Side-chain changes in a minibinder against a Capnocytophaga DUF4142 protein

The binder covers a mostly helical surface of its target, a DUF4142 domain-containing protein from Capnocytophaga. This surface runs along the N-terminal stretch, rich in leucine and phenylalanine, and onto a later helix and loop. All structures and outcomes below are predictions from a model, and none has been checked by experiment.

The target sequence is: MKHIYFIILFLSFGALQAQSLEKLRTAYTTASDSKENAVAFVELMANAPTTDVVLSAYKGASKMILAKFGGNRIALLKEGKPLLENALKQQPQNAELHLIRLSVQEHLPKVVPYRNDITDDKDFILAHYAQQTRELQKYIAGFVKKSKVFNDGEKKKMGL

The starting binder, 92 residues long, is: SPETFEEPARRFLREAQAGGKSLEEVKAFLAQVIEQEEAGKRAIKRLEALKKFLDPEEKKQLEQQKSQLKAAKEIRKEAEALVAEMEAEEAA

A model of the two together, with the target as the first chain:
Amino acid sequence: MKHIYFIILFLSFGALQAQSLEKLRTAYTTASDSKENAVAFVELMANAPTTDVVLSAYKGASKMILAKFGGNRIALLKEGKPLLENALKQQPQNAELHLIRLSVQEHLPKVVPYRNDITDDKDFILAHYAQQTRELQKYIAGFVKKSKVFNDGEKKKMGL
Amino acid sequence: SPETFEEPARRFLREAQAGGKSLEEVKAFLAQVIEQEEAGKRAIKRLEALKKFLDPEEKKQLEQQKSQLKAAKEIRKEAEALVAEMEAEEAA
Repeated sequence: MKHIYFIILFLSFGALQAQSLEKLRTAYTTASDSKENAVAFVELMANAPTTDVVLSAYKGASKMILAKFGGNRIALLKEGKPLLENALKQQPQNAELHLIRLSVQEHLPKVVPYRNDITDDKDFILAHYAQQTRELQKYIAGFVKKSKVFNDGEKKKMGL
Repeated sequence: SPETFEEPARRFLREAQAGGKSLEEVKAFLAQVIEQEEAGKRAIKRLEALKKFLDPEEKKQLEQQKSQLKAAKEIRKEAEALVAEMEAEEAA
């Protein structure tokens, strides 16, 4: 029973974290739609600590999405790529991180030398989609439906 | 939740200070408090980084959770002092 009280405290923290993460995911869904959205998302992620694996991945993604719209492209890619790659090194089984990398690489210009993991990330998502929570499945499905990297057969295998 | 970490933890400390707990029990309690403090620190650090996503009620909940973390730090210090005292008594 004492252990359960401490778990209840963490579950209260867990609910607020889940709510904030869902809002982050919603913002990420549209971050690449315009330069204005990309700039806003970079600002939202500015204070993400490098010690938080998932937030660090979104911070890296925010910089590389902004690079899509020009400007300081080389600097943004140089800053963003290590954050996302280090996150995947720390959590190579995390489907959300594979989705983030896929979404970034799919939309980078083909001349950018950071598109080599698309097939690996797609294969990971296809293999592991069914084991994800309902909330994460919904988030992944939103990207896959819009993706040009997933063909119709692959979408159908995911129930999309 | 109807109960927080603080009340049962402080009750344990009062019983331990009154001599109602063994050194082994107090060490196990301290290990749990440390684990709770570390998890709370990580959670609050994440929420501070995502603060712009929080509505006013959620920001209020964050401040309440920061207060609970402060209590956990105080309880840890008290438990550490108690363990040190009990260990010194056994060594003598």

Each mutant is built from and compared with the parent sequence, meaning the best design up to that point. Residues belong to the binder unless assigned to the target.

(1) With R46T/F53W, computed binding goes down sharply. In the parent sequence, R46 on helix 2 forms a salt bridge with target D52 and lies against target Q17 and L55, while F53 nestles among target K23, L24, A27 and L44. Threonine lacks arginine's charge and reach, and tryptophan may be too bulky for the space. The mutant cannot be placed reliably on the target, so both explanations are inferences.

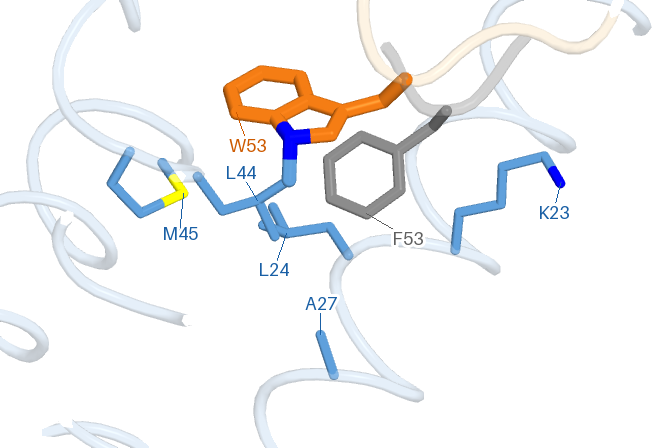
F53W beside target K23, L24, A27, L44 and M45, with the old side chain gray, the new one orange and target residues blue. Dashes in these pictures mark polar contacts in a single prediction; the text goes by what most predictions agree on, which may be fewer bonds.

(2) F12L/K45A/L50I/F53Q sends computed binding far down. F12 only grazed target K2, but K45 donated a hydrogen bond to target T51, and L50 rested on target S20 and L55. Alanine cannot make that bond, isoleucine branches closer to the backbone, and glutamine puts a polar group where F53 met nonpolar neighbours. No dependable complex emerges to show which matters most.

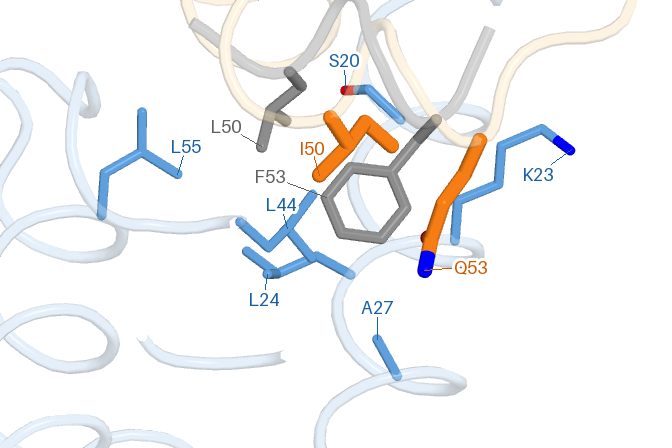
F53Q and L50I with target S20, K23, L24, A27, L44 and L55.

(3) For A39Y/L47V, both on helix 2, computed binding goes up. A39 touched target F10, whereas the tyrosine lies against target F13, a pairing of aromatic rings that plausibly buries more surface. The smaller V47 keeps leucine's contacts with target L16 and Q17. Neither change is tested alone, and both enter the parent sequence.

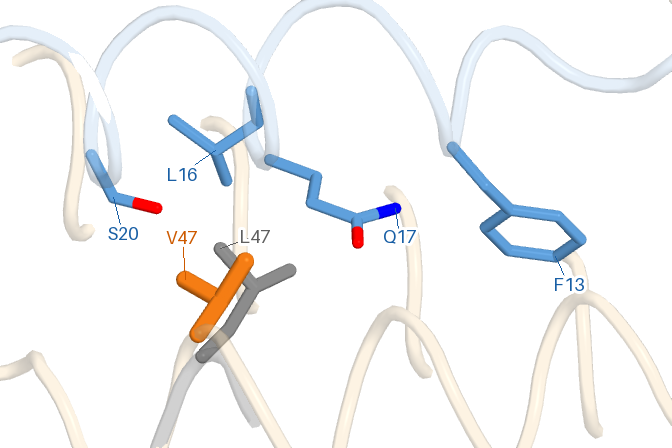
L47V with target F13, L16, Q17 and S20.

(4) T4G/K45R/L54E/Q61N produces a large fall in computed binding. Arginine keeps the charge at position 45 but loses the hydrogen bond to target T51 and the contact with target P49. N61 no longer reaches target L16, and E54 gives up leucine's light touch on target S20 and K23. G4 merely brushes target I8, which seems poor compensation. The parent sequence is retained.

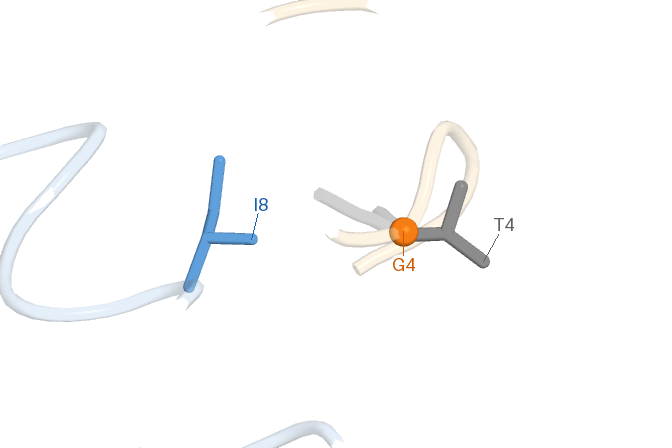
T4G near target I8.

(5) Under R46W/L54I/Q61K/L69D, computed binding goes down steeply. Tryptophan cannot reproduce the salt bridge from R46 to target D52, and may disturb its hydrogen bond to target Q17. K61 and D69 introduce charges where the old residues met target L16 and, faintly, F13; L54I is a milder change at a marginal contact. Without a trustworthy structure for the mutant, these remain suspicions.

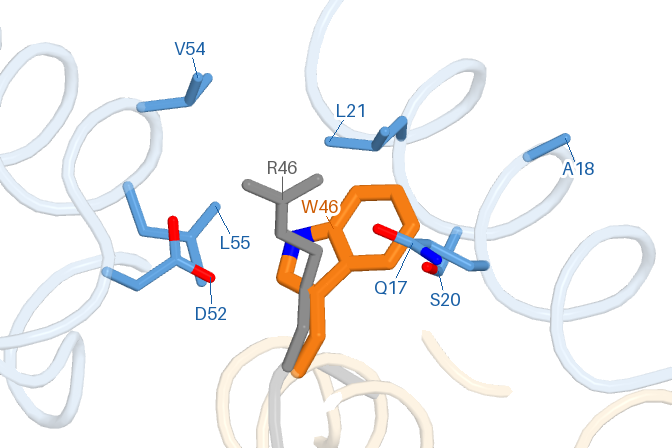
R46W, laid onto the parent's pose, with target Q17, L21, D52 and L55.

(6) K45L/A49Y/L50P/E58D takes computed binding down. Y49 gains contacts around target M45 to P49, but L45 cannot hydrogen-bond to target T51. D58 keeps the salt bridge with target K23 while losing target L16. P50 exchanges target S20 and L55 for L44, and F53 slips off target K23 and L24, perhaps because proline distorts helix 2. None of these changes is kept.

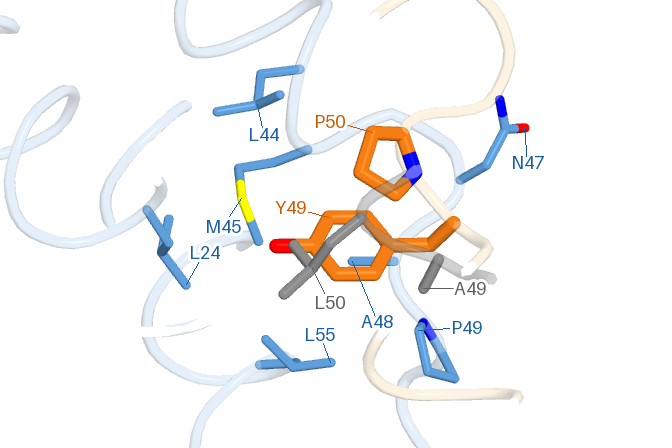
A49Y and L50P with target L24, L44, M45, P49 and L55.

(7) With A9K/A72L, computed binding goes up. On helix 3, A72 had no lasting contact, whereas leucine reaches target F13 and adds nonpolar cover to its ring. On helix 1, K9 loses alanine's faint touch on target F6, and F5 now meets target S12 and F13. The leucine offers the simpler explanation, though its effect is not isolated. This mutant becomes the parent sequence.

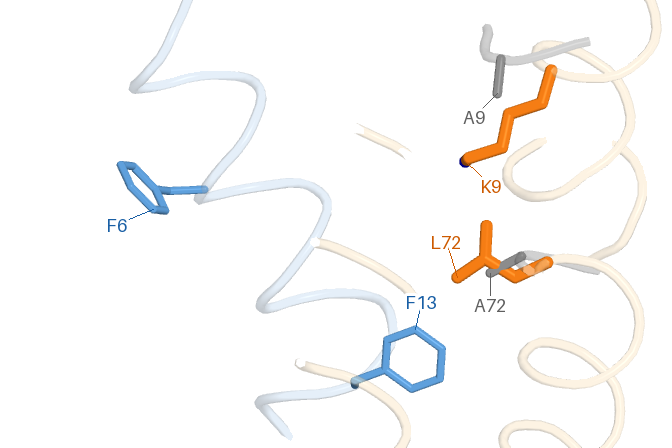
A72L and A9K with target F6 and F13.

(8) K21Y/K52G/Q65L/Q68A moves computed binding up. L65 gives up glutamine's hydrogen bond to the backbone of target S12 but lies against target S12, F13 and L16, a mostly greasy patch that should suit leucine. A68 shifts from target F13 to L9, and helix 1 settles against target Y5, F6 and L9. G52 loses a hydrogen bond to the backbone of target E43 and most of its contact with target L44, while position 21 stays clear of the target. All four changes are carried forward, with their separate contributions unknown.

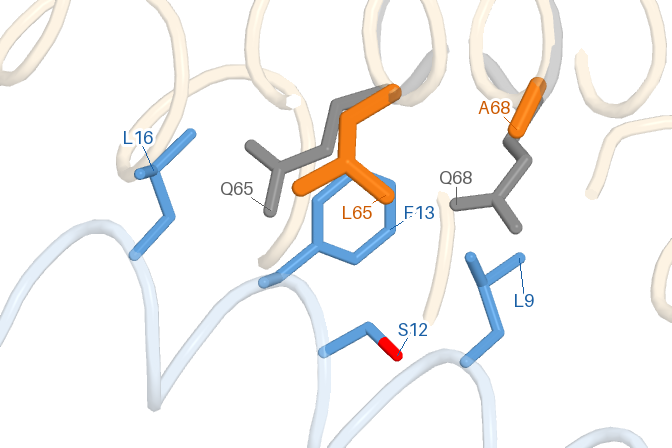
Q65L and Q68A with target L9, S12, F13 and L16.

(9) For Q36D/E58Q, computed binding goes down. Q36 hydrogen-bonded to the backbone of target F6 and lay against target F6 and L9; the shorter, charged aspartate only skims the nearby phenylalanines. Q58 keeps target L16 but trades the salt bridge with target K23 for a hydrogen bond to target Q19. Either loss could account for the decline, and the parent sequence stands.

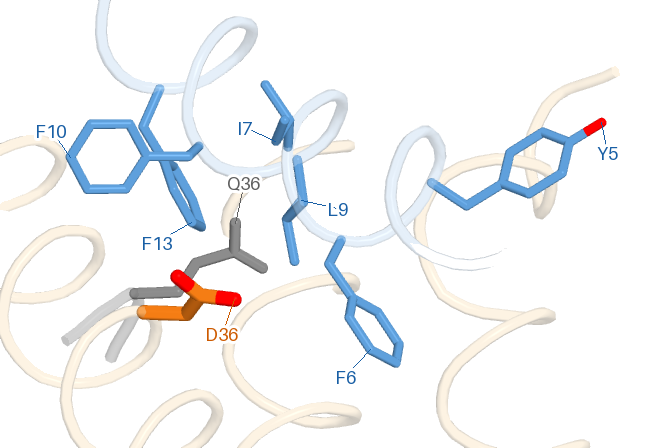
Q36D with target F6, L9, F10 and F13.

(10) L50N/G52R drives computed binding down by a wide margin. L50 sat among target S20, L21, L24 and L55, and the polar asparagine retains only the last. R52 gains target L44, A48 and a hydrogen bond to the backbone of target N47, but K45 and R46 lose their hydrogen bonds to target T51 and Q17. New contacts at the rim apparently cannot repay a loosened nonpolar cluster.

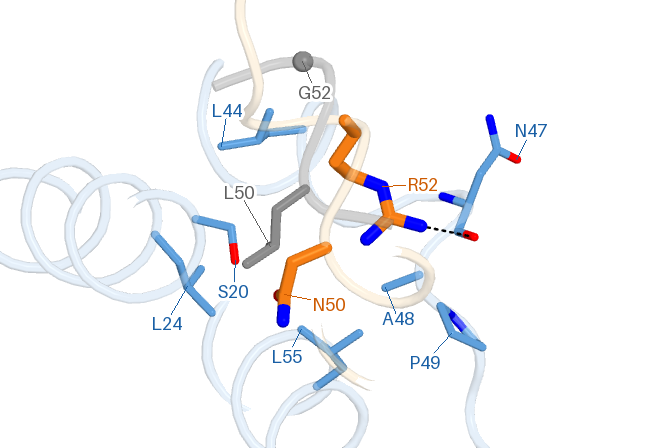
L50N and G52R with target S20, L24, L44, N47, A48 and L55.

(11) P8A/V33A/I44L/L50P brings a steep drop in computed binding. The alanines trim residues that touched target Y5 and F6, and I44L reshapes a contact with target F13. Proline removes the leucine at position 50 along with a backbone hydrogen-bond donor of helix 2. That is a plausible cause, but the model finds no convincing placement for this mutant.

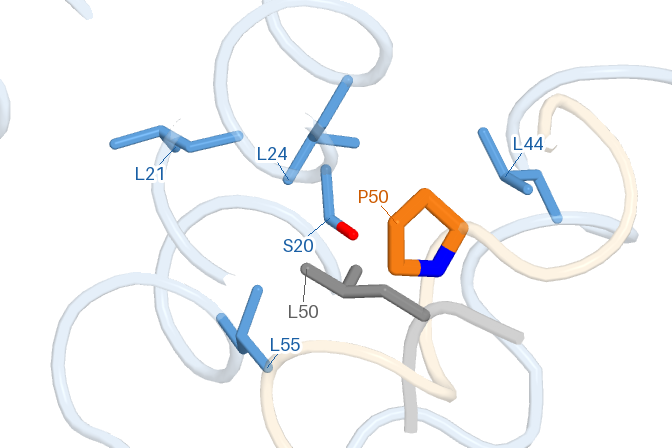
L50P with target S20, L21, L24, L44 and L55.

(12) With K9V/F53D, computed binding goes down. Valine preserves lysine's contact with target F6. The F53 ring, however, filled a hollow lined by target K23, L24, A27, F41, L44 and M45, and aspartate makes only a backbone hydrogen bond to target K23. Vacating this hollow is the likelier cost, and the parent sequence is unchanged.

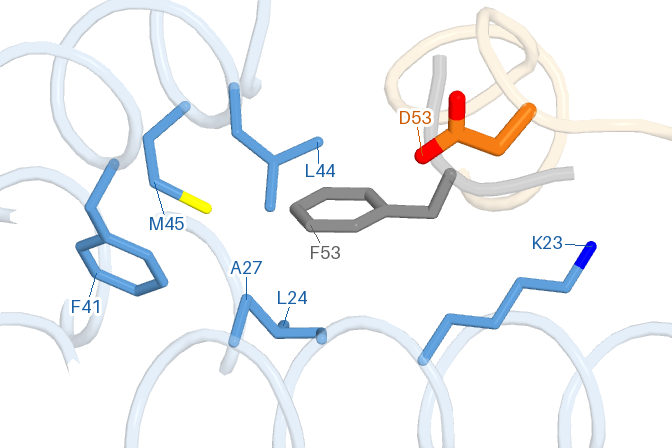
F53D with target K23, L24, A27, F41, L44 and M45.

(13) F5Y/L62Q leaves computed binding about level. Tyrosine keeps target I8 and L9 and adds a hydrogen bond to target S12, while Q62 still lies against target L16. Elsewhere, L72 loses target F13 and E58 loses target L16, so gains and losses may cancel. The changes are not adopted.

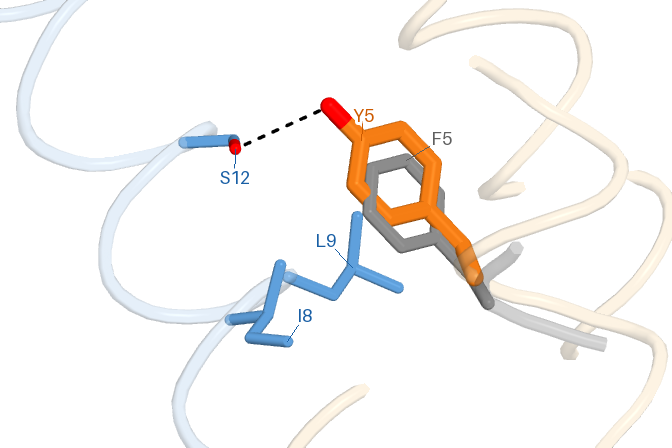
F5Y with target I8, L9 and S12.

(14) Under I44M/L50F, computed binding goes far down. Both changes preserve nonpolar character, but methionine is more flexible than the isoleucine on target F13, and phenylalanine may crowd the space among target S20, L21, L24 and L55. Shape therefore seems to matter too, although there is no reliable complex to inspect.

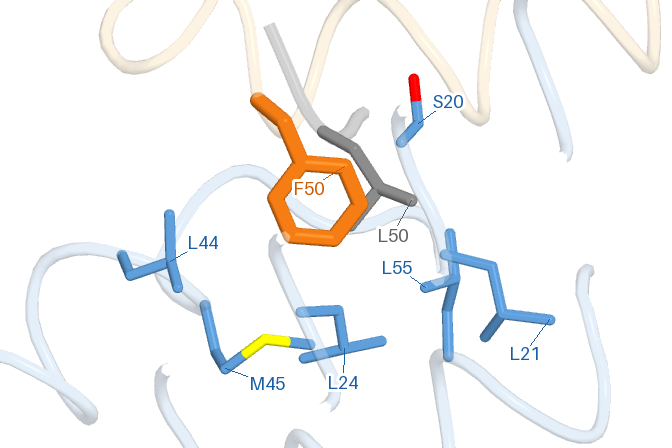
L50F with target S20, L21, L24, L44, M45 and L55.

(15) K9M/Q32D/L50V/F53E pulls computed binding sharply down. M9 and D32 still touch target F6, but V50 loses target S20, L21 and L24, keeping L55 and picking up L44. E53 leaves the hollow and makes only a backbone hydrogen bond to target K23. The hydrogen bonds from Q36 and K45 also vanish, suggesting that the disturbance spreads along helix 2.

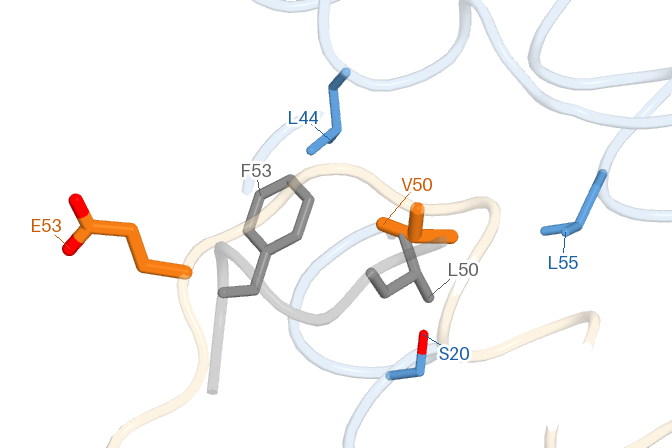
F53E and L50V with target S20, L44 and L55, the parent binder laid onto the new pose.

The best design is mutant 8, which combines A9K/K21Y/A39Y/L47V/K52G/Q65L/Q68A/A72L. Its computed binding is far above that of the starting binder, and its interface is predicted with confidence.

Its sequence is: SPETFEEPKRRFLREAQAGGYSLEEVKAFLAQVIEQEEYGKRAIKRVEALKGFLDPEEKKQLEQLKSALKALKEIRKEAEALVAEMEAEEAA

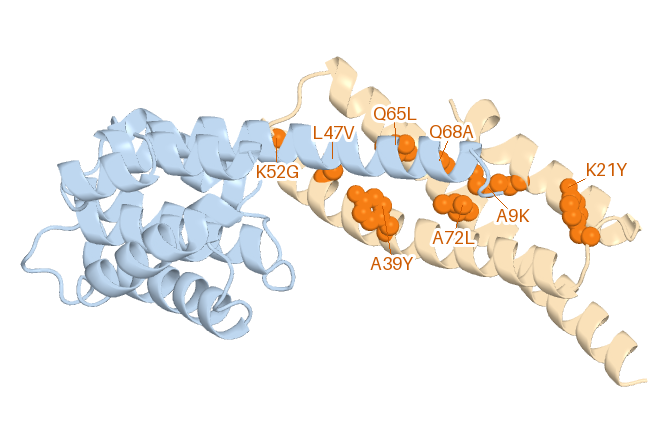
The final complex, with the target pale blue, the binder pale orange and side chains that differ from the start as orange spheres.

The predictions favor nonpolar cover along the target's N-terminal helix: aromatic Y39 and aliphatic I44, L65 and L72 around target F13, with compact V47 on target L16 and Q17. They favor leucine at position 50 and phenylalanine at 53 in the cluster around target L24. Long polar side chains complete the interface, with Q36 bonding to the backbone of target F6, K45 to target T51, R46 to target Q17 and D52, and E58 to target K23.

Every mutant that alters one of those polar residues, L50 or F53 loses computed binding, though always alongside other changes. The models therefore argue against charge, polarity or extra bulk at 53, against proline or even other nonpolar shapes at 50, and against giving up the established salt bridges for contacts at the rim.